# Nanobody design against a Synechococcaceae S4 domain

The target was an RNA-binding S4 domain-containing protein from Synechococcaceae, possibly a single domain of the full protein.

Target sequence: MSAPPLELGLFLKWVAAVDTGGQAKLIIQDGQVLLNGVVETRRRKKLTLGDRITWRGRTWVVGDPLS

Starting nanobody (VHH): QVQLVESGGGLVQAGGSLRLSCAASGRTSSINRMGWFRQAPGKERDIVAAISIGNGIAYYADSVKGRFTISRDNAKNTVYLQMNSLKPEDTAVYYCNAFQLLGGGRVVLFSWGQGTQVTVSS

Co-folded model of the target and the binder:
């Protein structure tokens, strides 16, 4: 079986250090998050290698987990 | 890169307990958080518990608070999920994951284990 994919909502729960799972959902649905420079409102949006996520002036890049 | 090895899943009667283990190997110094997610048949994958490797602060989903405990053994690069008072609705494949920050905190890796089945019979 393959591992589950990395989703934007799960990513934010971890990097934003939010205290509740609901906060990441609200942040994304409120339009605060850019994916590759464009507002992304879908918490289940799947992230791929090289995707750039920007929130509150911070930008993260999804790297290859095998590297 | 990081390899994750899960163990401890199985079949248990309702009210019982199981302890899951997830050992990390490879580039473990960059691991920021480790945790457990689960996916029941026909349902979305969802977080169960997570722990910050640096300070040990834990997060729990509301559905498991008071019943599940996540802990870590820094010397072994291993996290545990103690699952008590198990219910049939806890039946799922449980996945360990690791969240790594590299490149001065700008590069994110999100690694998964292969999953371990937990089945809680009524």
């Amino acid at each position: 079986m393959s591992a589950p994919p990395l989703e934007l909502g799960l990513f934010l729960k971890w990097v934003a250090a939010v205290d509740t799972g609901g906060q990441a959902k609200l942040i994304i649905q409120d339009g605060q998050v850019l994916l590759n420079g464009v507002v992304e409102t879908r918490r289940r949006k799947k992230l791929t290698l090289g995707d750039r996520i920007t929130w509150r002036g911070r930008t993260w890049v999804v790297g290859d987990p095998l590297s | 890169q990081v390899q994750l090895v899960e163990s401890g899943g199985g079949l248990v009667q309702a009210g019982g307990s199981l302890r899951l283990s997830c050992a990390a190997s490879g580039r473990t110094s960059s691991i920021n958080r480790m945790g457990w997610f689960r996916q029941a048949p026909g349902k979305e994958r969802d977080i169960v518990a997570a722990i910050s490797i640096g300070n040990g602060i834990a997060y729990y989903a509301d559905s498991v608070k008071g019943r599940f405990t996540i802990s870590r053994d820094n010397a072994k690069n291993t996290v545990y999920l103690q699952m008590n008072s198990l219910k049939p609705e806890d039946t799922a494949v449980y996945y360990c994951n690791a969240f790594q920050l590299l490149g001065g905190g700008r590069v994110v890796l999100f690694s998964w284990g292969q999953g371990t089945q937990v089945t809680v019979s009524s």

The site comprised a helix bearing target L10, F11, K13, W14 and V15, a strand from T59 to V62, and surrounding loops, including A3–E7 and G63–L66. Numbering is sequential along each chain rather than by an antibody scheme, and all mutations are in the binder.

All structures and effects on binding came from a computer model, not from measurement. The starting nanobody, which the model could not place with confidence, served as the first running best.

## 1. I57S/F99L

With no reliable starting pose, neither I57 in CDR2 nor F99 in CDR3 had assignable contacts. The design outperformed the start in silico and became the running best. L99 packed against target W14 and V15, while S57 made no lasting contact. Leucine may have suited this hydrophobic helix face, although the two mutations were not separated.

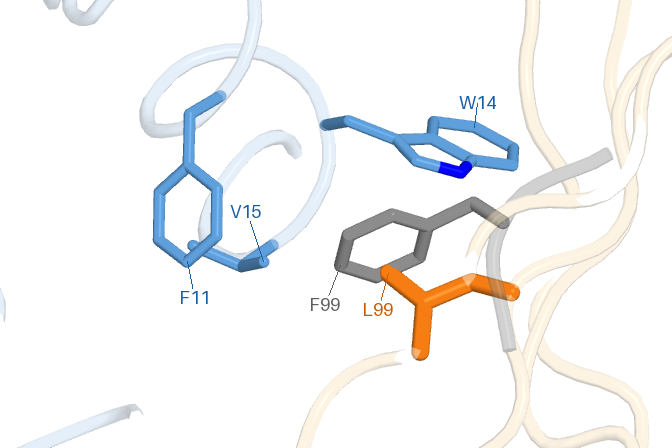
F99L near target F11, W14 and V15, with the old side chain gray, the new one orange and target residues blue. These views use one predicted model apiece and draw its polar contacts as dashes; the description keeps to bonds found in a majority of the models.

## 2. Y59S/A98W

Y59 in CDR2 had rested on target A17 and V18, and A98 in CDR3 had only grazed W14. This was a far better predicted binder, and both mutations were kept. S59 had no stable partner, but W98 packed against target P65, a common pairing of rings. Binder F110, S111 and W112 gained target V62, P65 and L6, respectively, while some helix contacts were lost. Broader nonpolar coverage probably explained the gain.

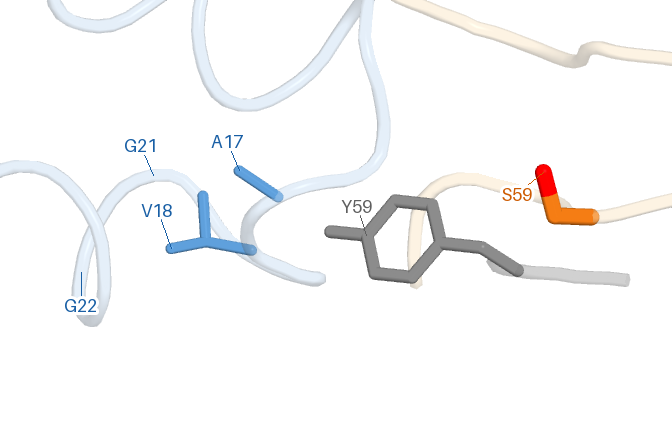
Y59S beside target A17, V18, G21 and G22.

## 3. G35V/N97I/L99F

All three positions faced target W14: G35 in CDR1 touched it lightly, N97 packed on it, and L99 covered it along with V15. The model judged the design far less likely to bind. No dependable pose emerged, so contacts could not explain the result, though three larger side chains may have crowded the tryptophan.

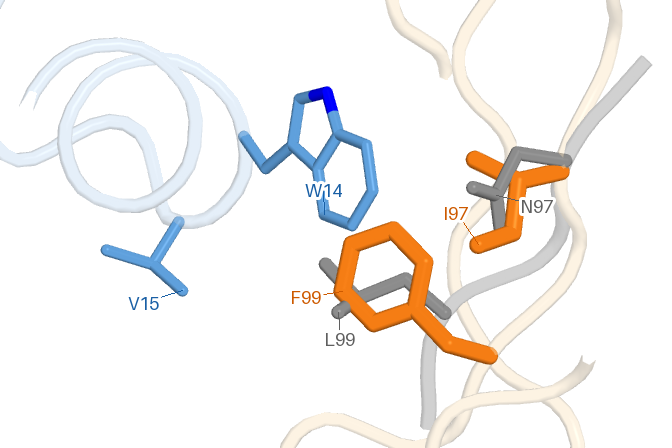
L99F and N97I with target W14 and V15.

## 4. L99F/L109P/F110L

In CDR3, L99 had covered target W14 and V15, L109 had lain along G63 and D64, and F110 had nestled among L6, F11, W14 and V62. The combination was markedly inferior by the score. F99 lost V15, P109 made only glancing contacts, and L110 met T48, L49 and V62, leaving the aromatic residues. Proline restricts the backbone and lacks an amide hydrogen, so it may have distorted the loop.

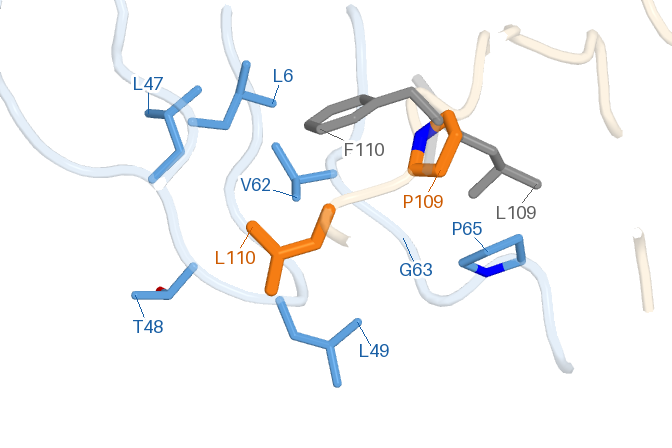
F110L and L109P near target L6, T48, L49, V62 and G63, with the old binder laid onto the new pose.

## 5. L109Q/F110M

This design replaced L109, on target G63 and D64, and F110, in the hydrophobic pocket formed by L6, F11, W14 and V62. It underperformed the running best in silico by a wide margin. Q109 retained only G63, and M110 no longer reached V62. A flexible methionine probably filled the pocket less well than a ring, though the polar glutamine may also have contributed.

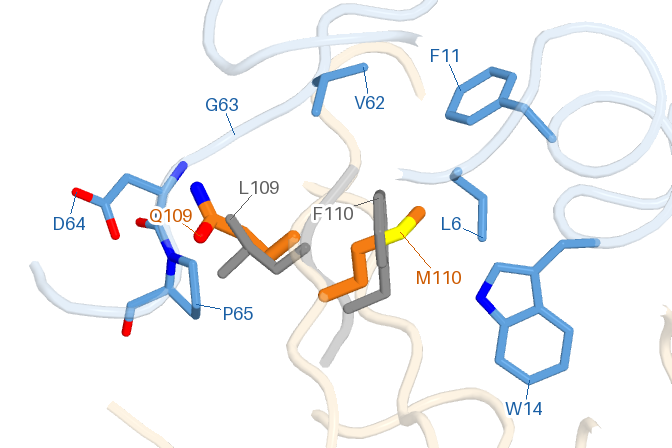
F110M and L109Q among target L6, F11, W14, V62, G63 and D64.

## 6. L99F/R106Y

L99 had packed on target W14 and V15, while R106 in CDR3 had formed a backbone-to-backbone hydrogen bond with V61. The pair was expected to hurt considerably. F99 kept both helix partners, but Y106 packed on target W60 in place of the hydrogen bond. Binder Q1, N97 and S111 also lost contacts. Side-chain packing apparently did not make up for the loosened strand pairing.

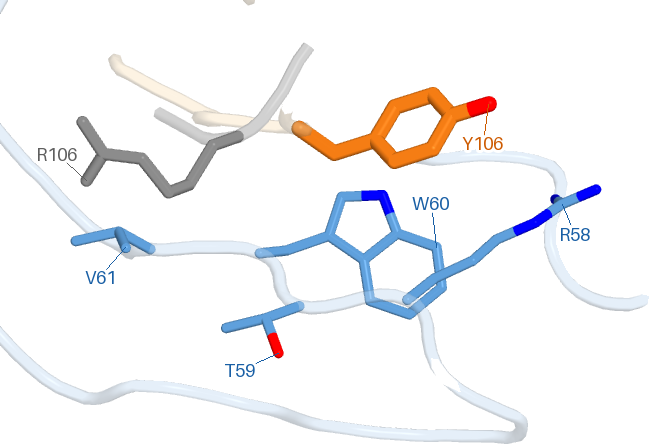
R106Y alongside target T59, W60 and V61.

## 7. R33Q/V108T

R33 in CDR1 had packed on target W14 and hydrogen-bonded to its backbone. V108 in CDR3 had packed on F11, V15 and W60 and paired with the backbone of V61 and G63. The result was a much poorer predicted binder. Q33 preserved the arginine's contacts, but the pose shifted: T108 only brushed target G63–P65, and binder V107 took over W60 and V61. Threonine resembles valine in shape, so its hydroxyl may have been unwelcome in the nonpolar site.

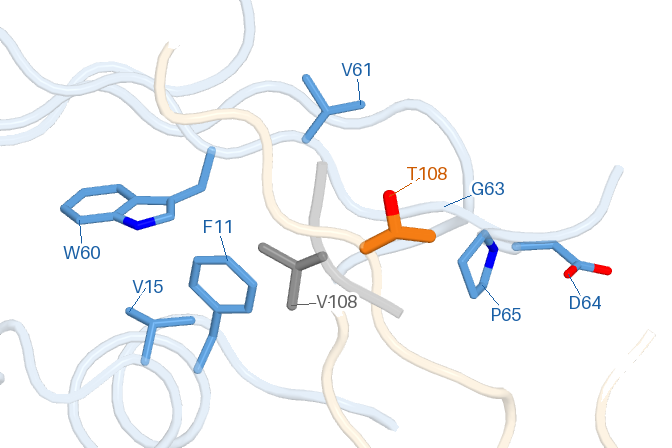
V108T with target F11, V15, W60, V61 and G63–P65.

## 8. G35F/R106V/F110M

G35 had lightly touched target W14, R106 had bonded to the V61 backbone, and F110 had occupied the hydrophobic pocket. By the model, binding became far less likely. The complex was too uncertain to assign contacts or a cause. Added bulk beside W14 and the missing pocket ring were both plausible liabilities.

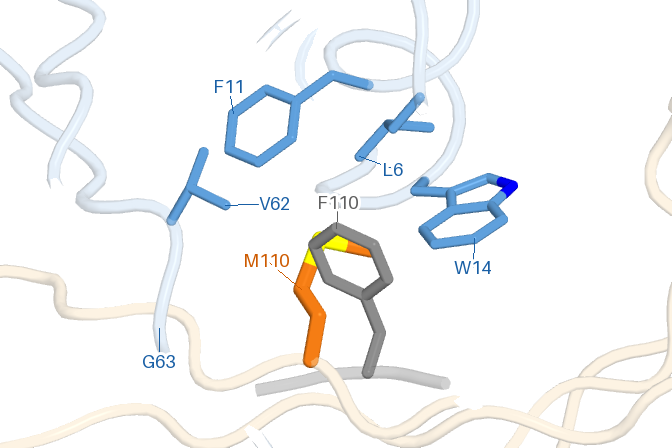
F110M near target L6, F11, W14 and V62.

## 9. W98M/R106E/V108M

W98 had rested on target P65, R106 had paired with V61, and V108 had bridged the helix and strand. The design fell far below the running best in silico. M98, E106 and M108 merely skimmed target W14, V61 and G63, respectively, and their backbone hydrogen bonds to the strand were gone. Methionine lacks valine's compact, strand-favoring branch, which may have accounted for part of the loss.

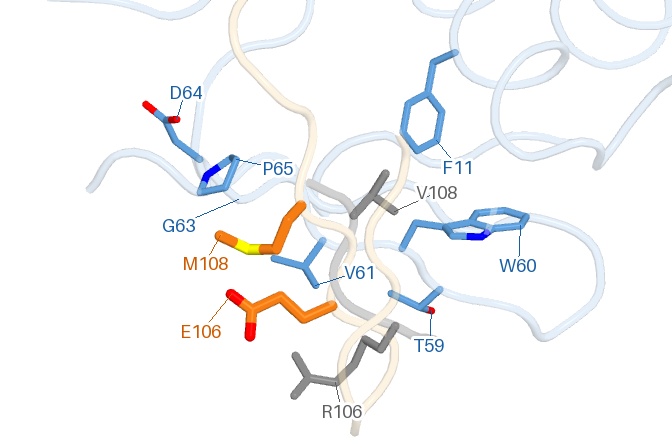
V108M and R106E by target F11, W60, V61 and G63.

## 10. A50L/V108D

A50 in CDR2 had sat at the edge of target W14, and V108 against F11, V15 and W60. These mutations were expected to hurt badly. The model found no reliable placement, leaving the cause open. Burying a charged aspartate among those nonpolar side chains would probably have been costly.

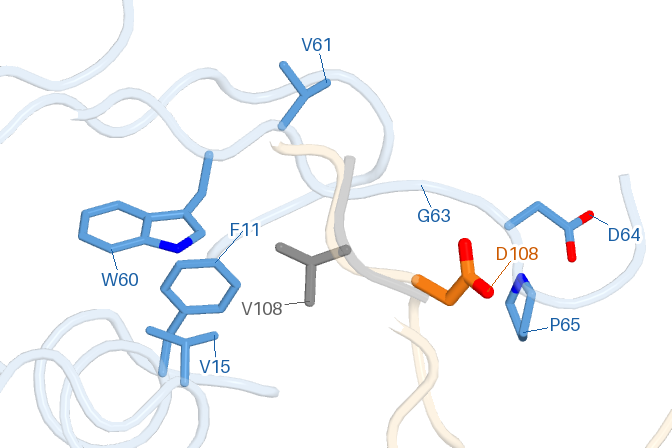
V108D near target F11, V15 and W60.

## 11. L99A/L109F

One leucine, L99, had spanned target W14 and V15, and the other, L109, had packed on G63 and D64. The design proved far inferior by the score. A99 kept only W14, F109 barely met G63–P65, and binder F110 and S111 lost target V62 and P65. Alanine was probably too short to span both helix residues, and the added ring found no snug seat.

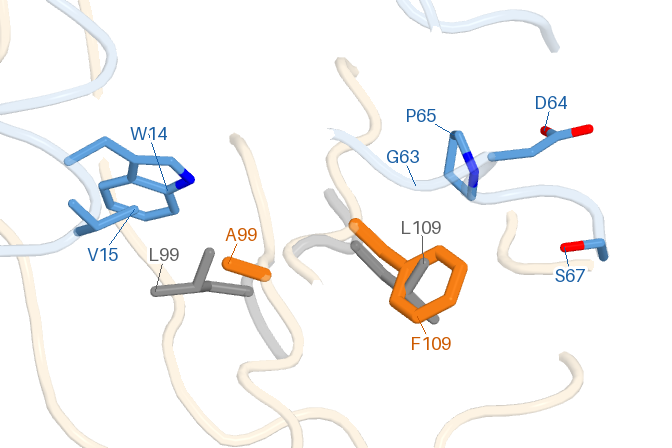
L109F and L99A with target W14, V15 and G63–P65.

## 12. L99H/F110G

L99 had covered target W14 and V15, and F110 had filled the pocket beside them. The changes gave a substantially poorer predicted binder. H99 packed on W14 and hydrogen-bonded to its backbone but lost V15, while G110 only grazed P65. Binder L109 reached target L6, but V108 lost F11 and R106 lost its V61 bond. The pocket was probably left underfilled.

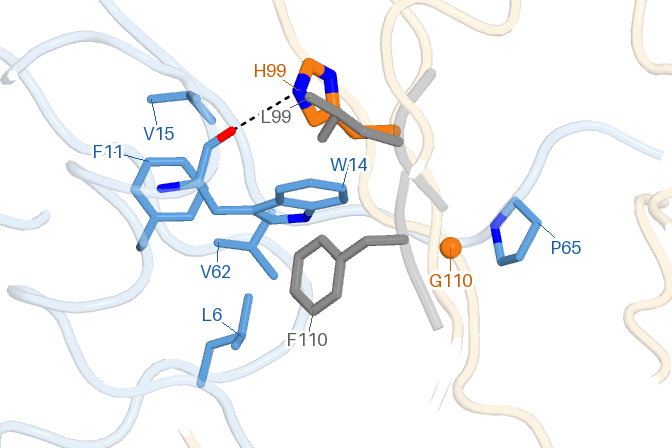
F110G and L99H near target L6, F11, W14, V15 and V62.

## 13. L109W/F110G/S111A

L109 had lain on target G63 and D64, F110 in the pocket, and S111 against P65. This design outperformed the running best in silico and replaced it.

The pose shifted. W109 packed on target A3, P4, L6, F11 and V62 and hydrogen-bonded to the P4 backbone, while G110 and A111 just touched P4. CDR3 effectively slid by one residue: binder G105 took the V61 bond from R106, and V107 gained target F11. Binder W98 left target P65, and the backbone of framework Y60 bonded to target T20. Unlike design 12, this one supplied a replacement ring, which probably made the removal of F110 tolerable.

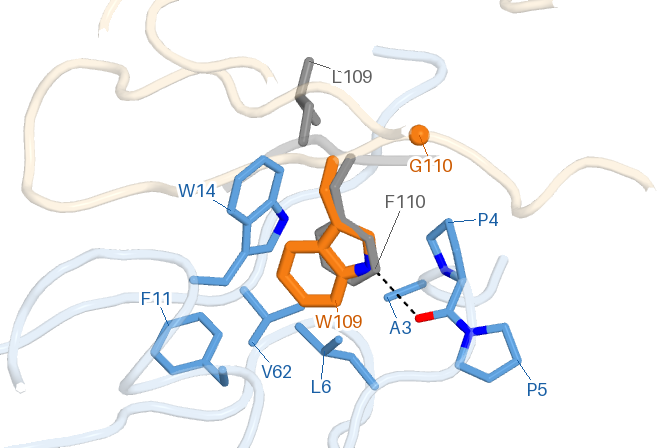
L109W and F110G among target A3, P4, L6, F11 and V62, with the old binder laid onto the new pose.

## 14. M34W/W109V

M34 in CDR1 had barely reached target W14, whereas W109 had filled the pocket and bonded to P4. The design was much less likely to bind, by the model. W34 remained marginal, and V109 packed only on L6 and W14, without the hydrogen bond. Framework I47 and W112 lost target L10 and P5, respectively. Valine's small size and lack of a side-chain donor were the likeliest causes.

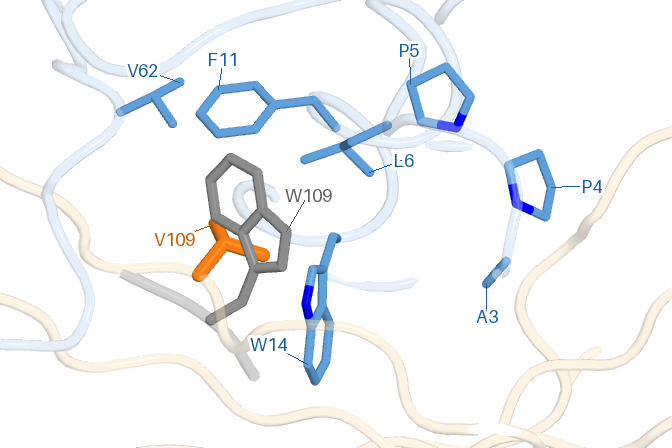
W109V with target P4, L6, F11, W14 and V62.

## 15. S52F/R106I

S52 in CDR2 had no persistent contact, and R106 now only brushed target V61 and S67. The pair was superior by the score, giving a new running best. F52 packed on target A16, I106 lightly touched V61 and G63, and binder R33 gained a hydrogen bond to the target K13 backbone. Extra nonpolar coverage just beyond the helix may have helped, although neither mutation was tried alone.

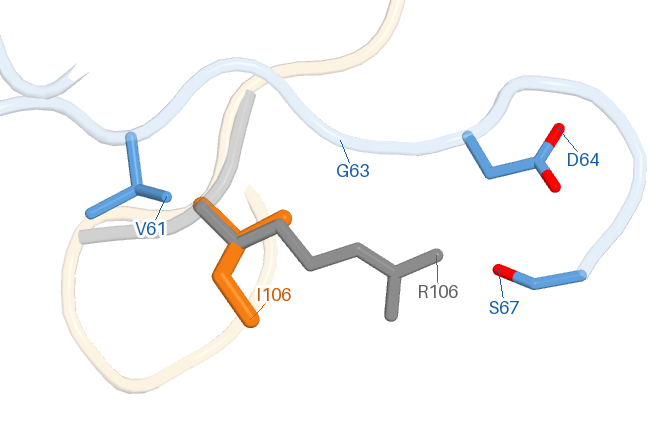
R106I beside target V61, G63, D64 and S67.

## 16. A50M/L99V

A50 had made slight contact with target W14, and L99 had packed on both W14 and V15. The design underperformed heavily in silico. M50 packed on W14, but V99 lost V15, and binder R33, F52 and A61 lost their contacts with target K13, A16 and T20, respectively. Valine was probably too short, and methionine may have pushed neighboring residues off the target.

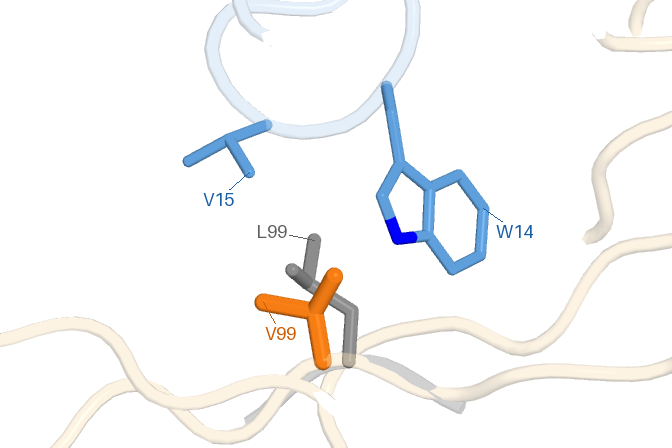
L99V against target W14 and V15.

## 17. G35A/V108F/W109M

G35 had skimmed target W14, V108 now lay on G63–P65, and W109 held the pocket. Together the mutations made a far poorer predicted binder. A35 packed on W14 and F108 kept the valine's partners, but M109 retained only L6 and F11. Framework contacts with target T20 and R44 also disappeared. As in design 14, the loss of tryptophan's broad ring and hydrogen bond seemed the main suspect.

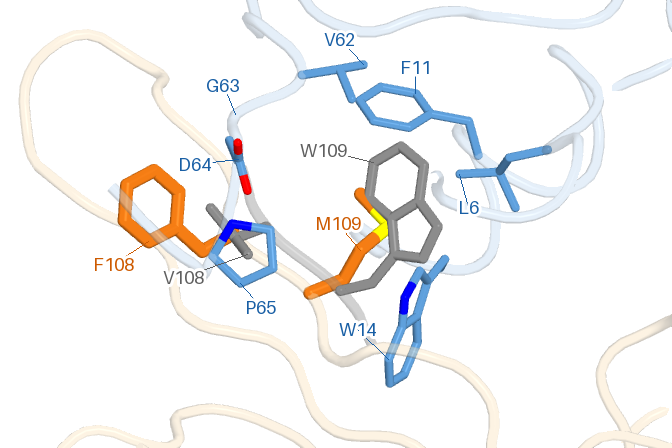
W109M and V108F near target L6, F11, V62 and G63–P65.

## 18. L99V/V108T

L99 had contacted target W14 and V15, and V108 had covered G63–P65. A large drop by the score left the running best unchanged. V99 again missed V15, and T108 lost D64. Binder W98 regained target P65, but I47 lost L10. Both mutations thinned the packing, which probably outweighed the recovered contact.

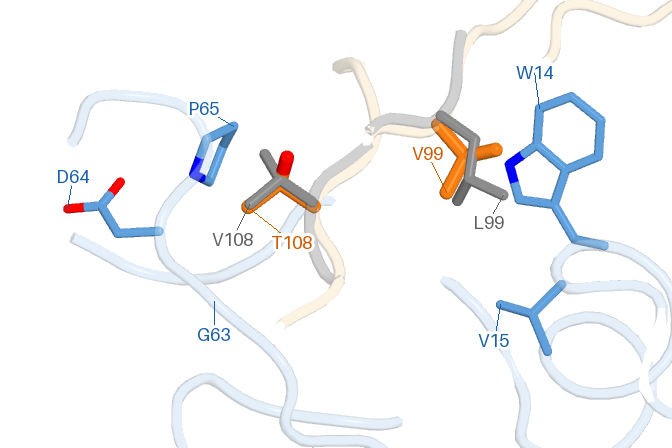
V108T and L99V with target W14, V15 and G63–P65.

## What this target wants from a binder

Design 15 was the overall best, a far better predicted binder than the start, with a confidently modelled interface. It carried S52F/I57S/Y59S/A98W/F99L/R106I/L109W/F110G/S111A.

Final sequence: QVQLVESGGGLVQAGGSLRLSCAASGRTSSINRMGWFRQAPGKERDIVAAIFIGNGSASYADSVKGRFTISRDNAKNTVYLQMNSLKPEDTAVYYCNWLQLLGGGIVVWGAWGQGTQVTVSS

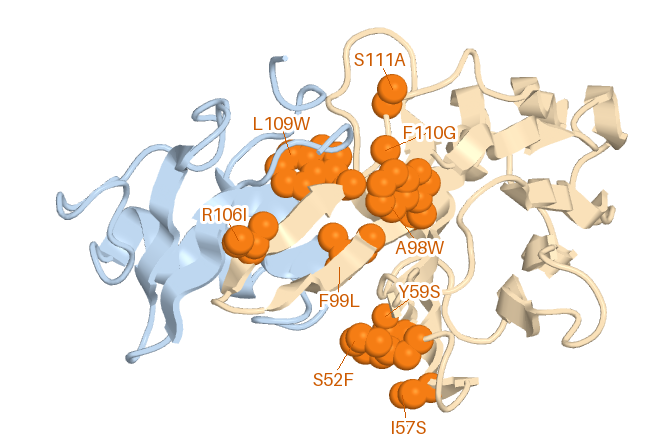
The final complex, with the target pale blue, the binder pale orange and side chains that differ from the start as orange spheres.

The predictions favored a large aromatic side chain in the pocket around target L6, F11 and V62, best supplied by binder W109, which also bonded to P4. They also favored CDR3 backbone pairing with target V61 and G63, through binder G105 and V107. The compact V107 side chain sat against target F11, V15 and W60, with binder V108 covering G63–P65.

On the helix, the favored arrangement had binder L99 across target W14 and V15, R33 bonded to the K13 and W14 backbone, and F52 on neighboring A16. Framework F37, R45 and I47 packed on target L10, and the backbone of binder Y60 and A61 bonded to target T20. Acidic binder residues formed salt bridges, D46 with target K13 and E44 with R43 and R44, although E44 also sat near the like charge of target E7. These framework positions were never varied.

The predictions argued against removing the pocket aromatic without a replacement, putting polar residues on the valine between helix and strand, substituting L99, or enlarging binder G35 and A50 beside target W14. Every design combined mutations, so these preferences remain inferences from recurring patterns.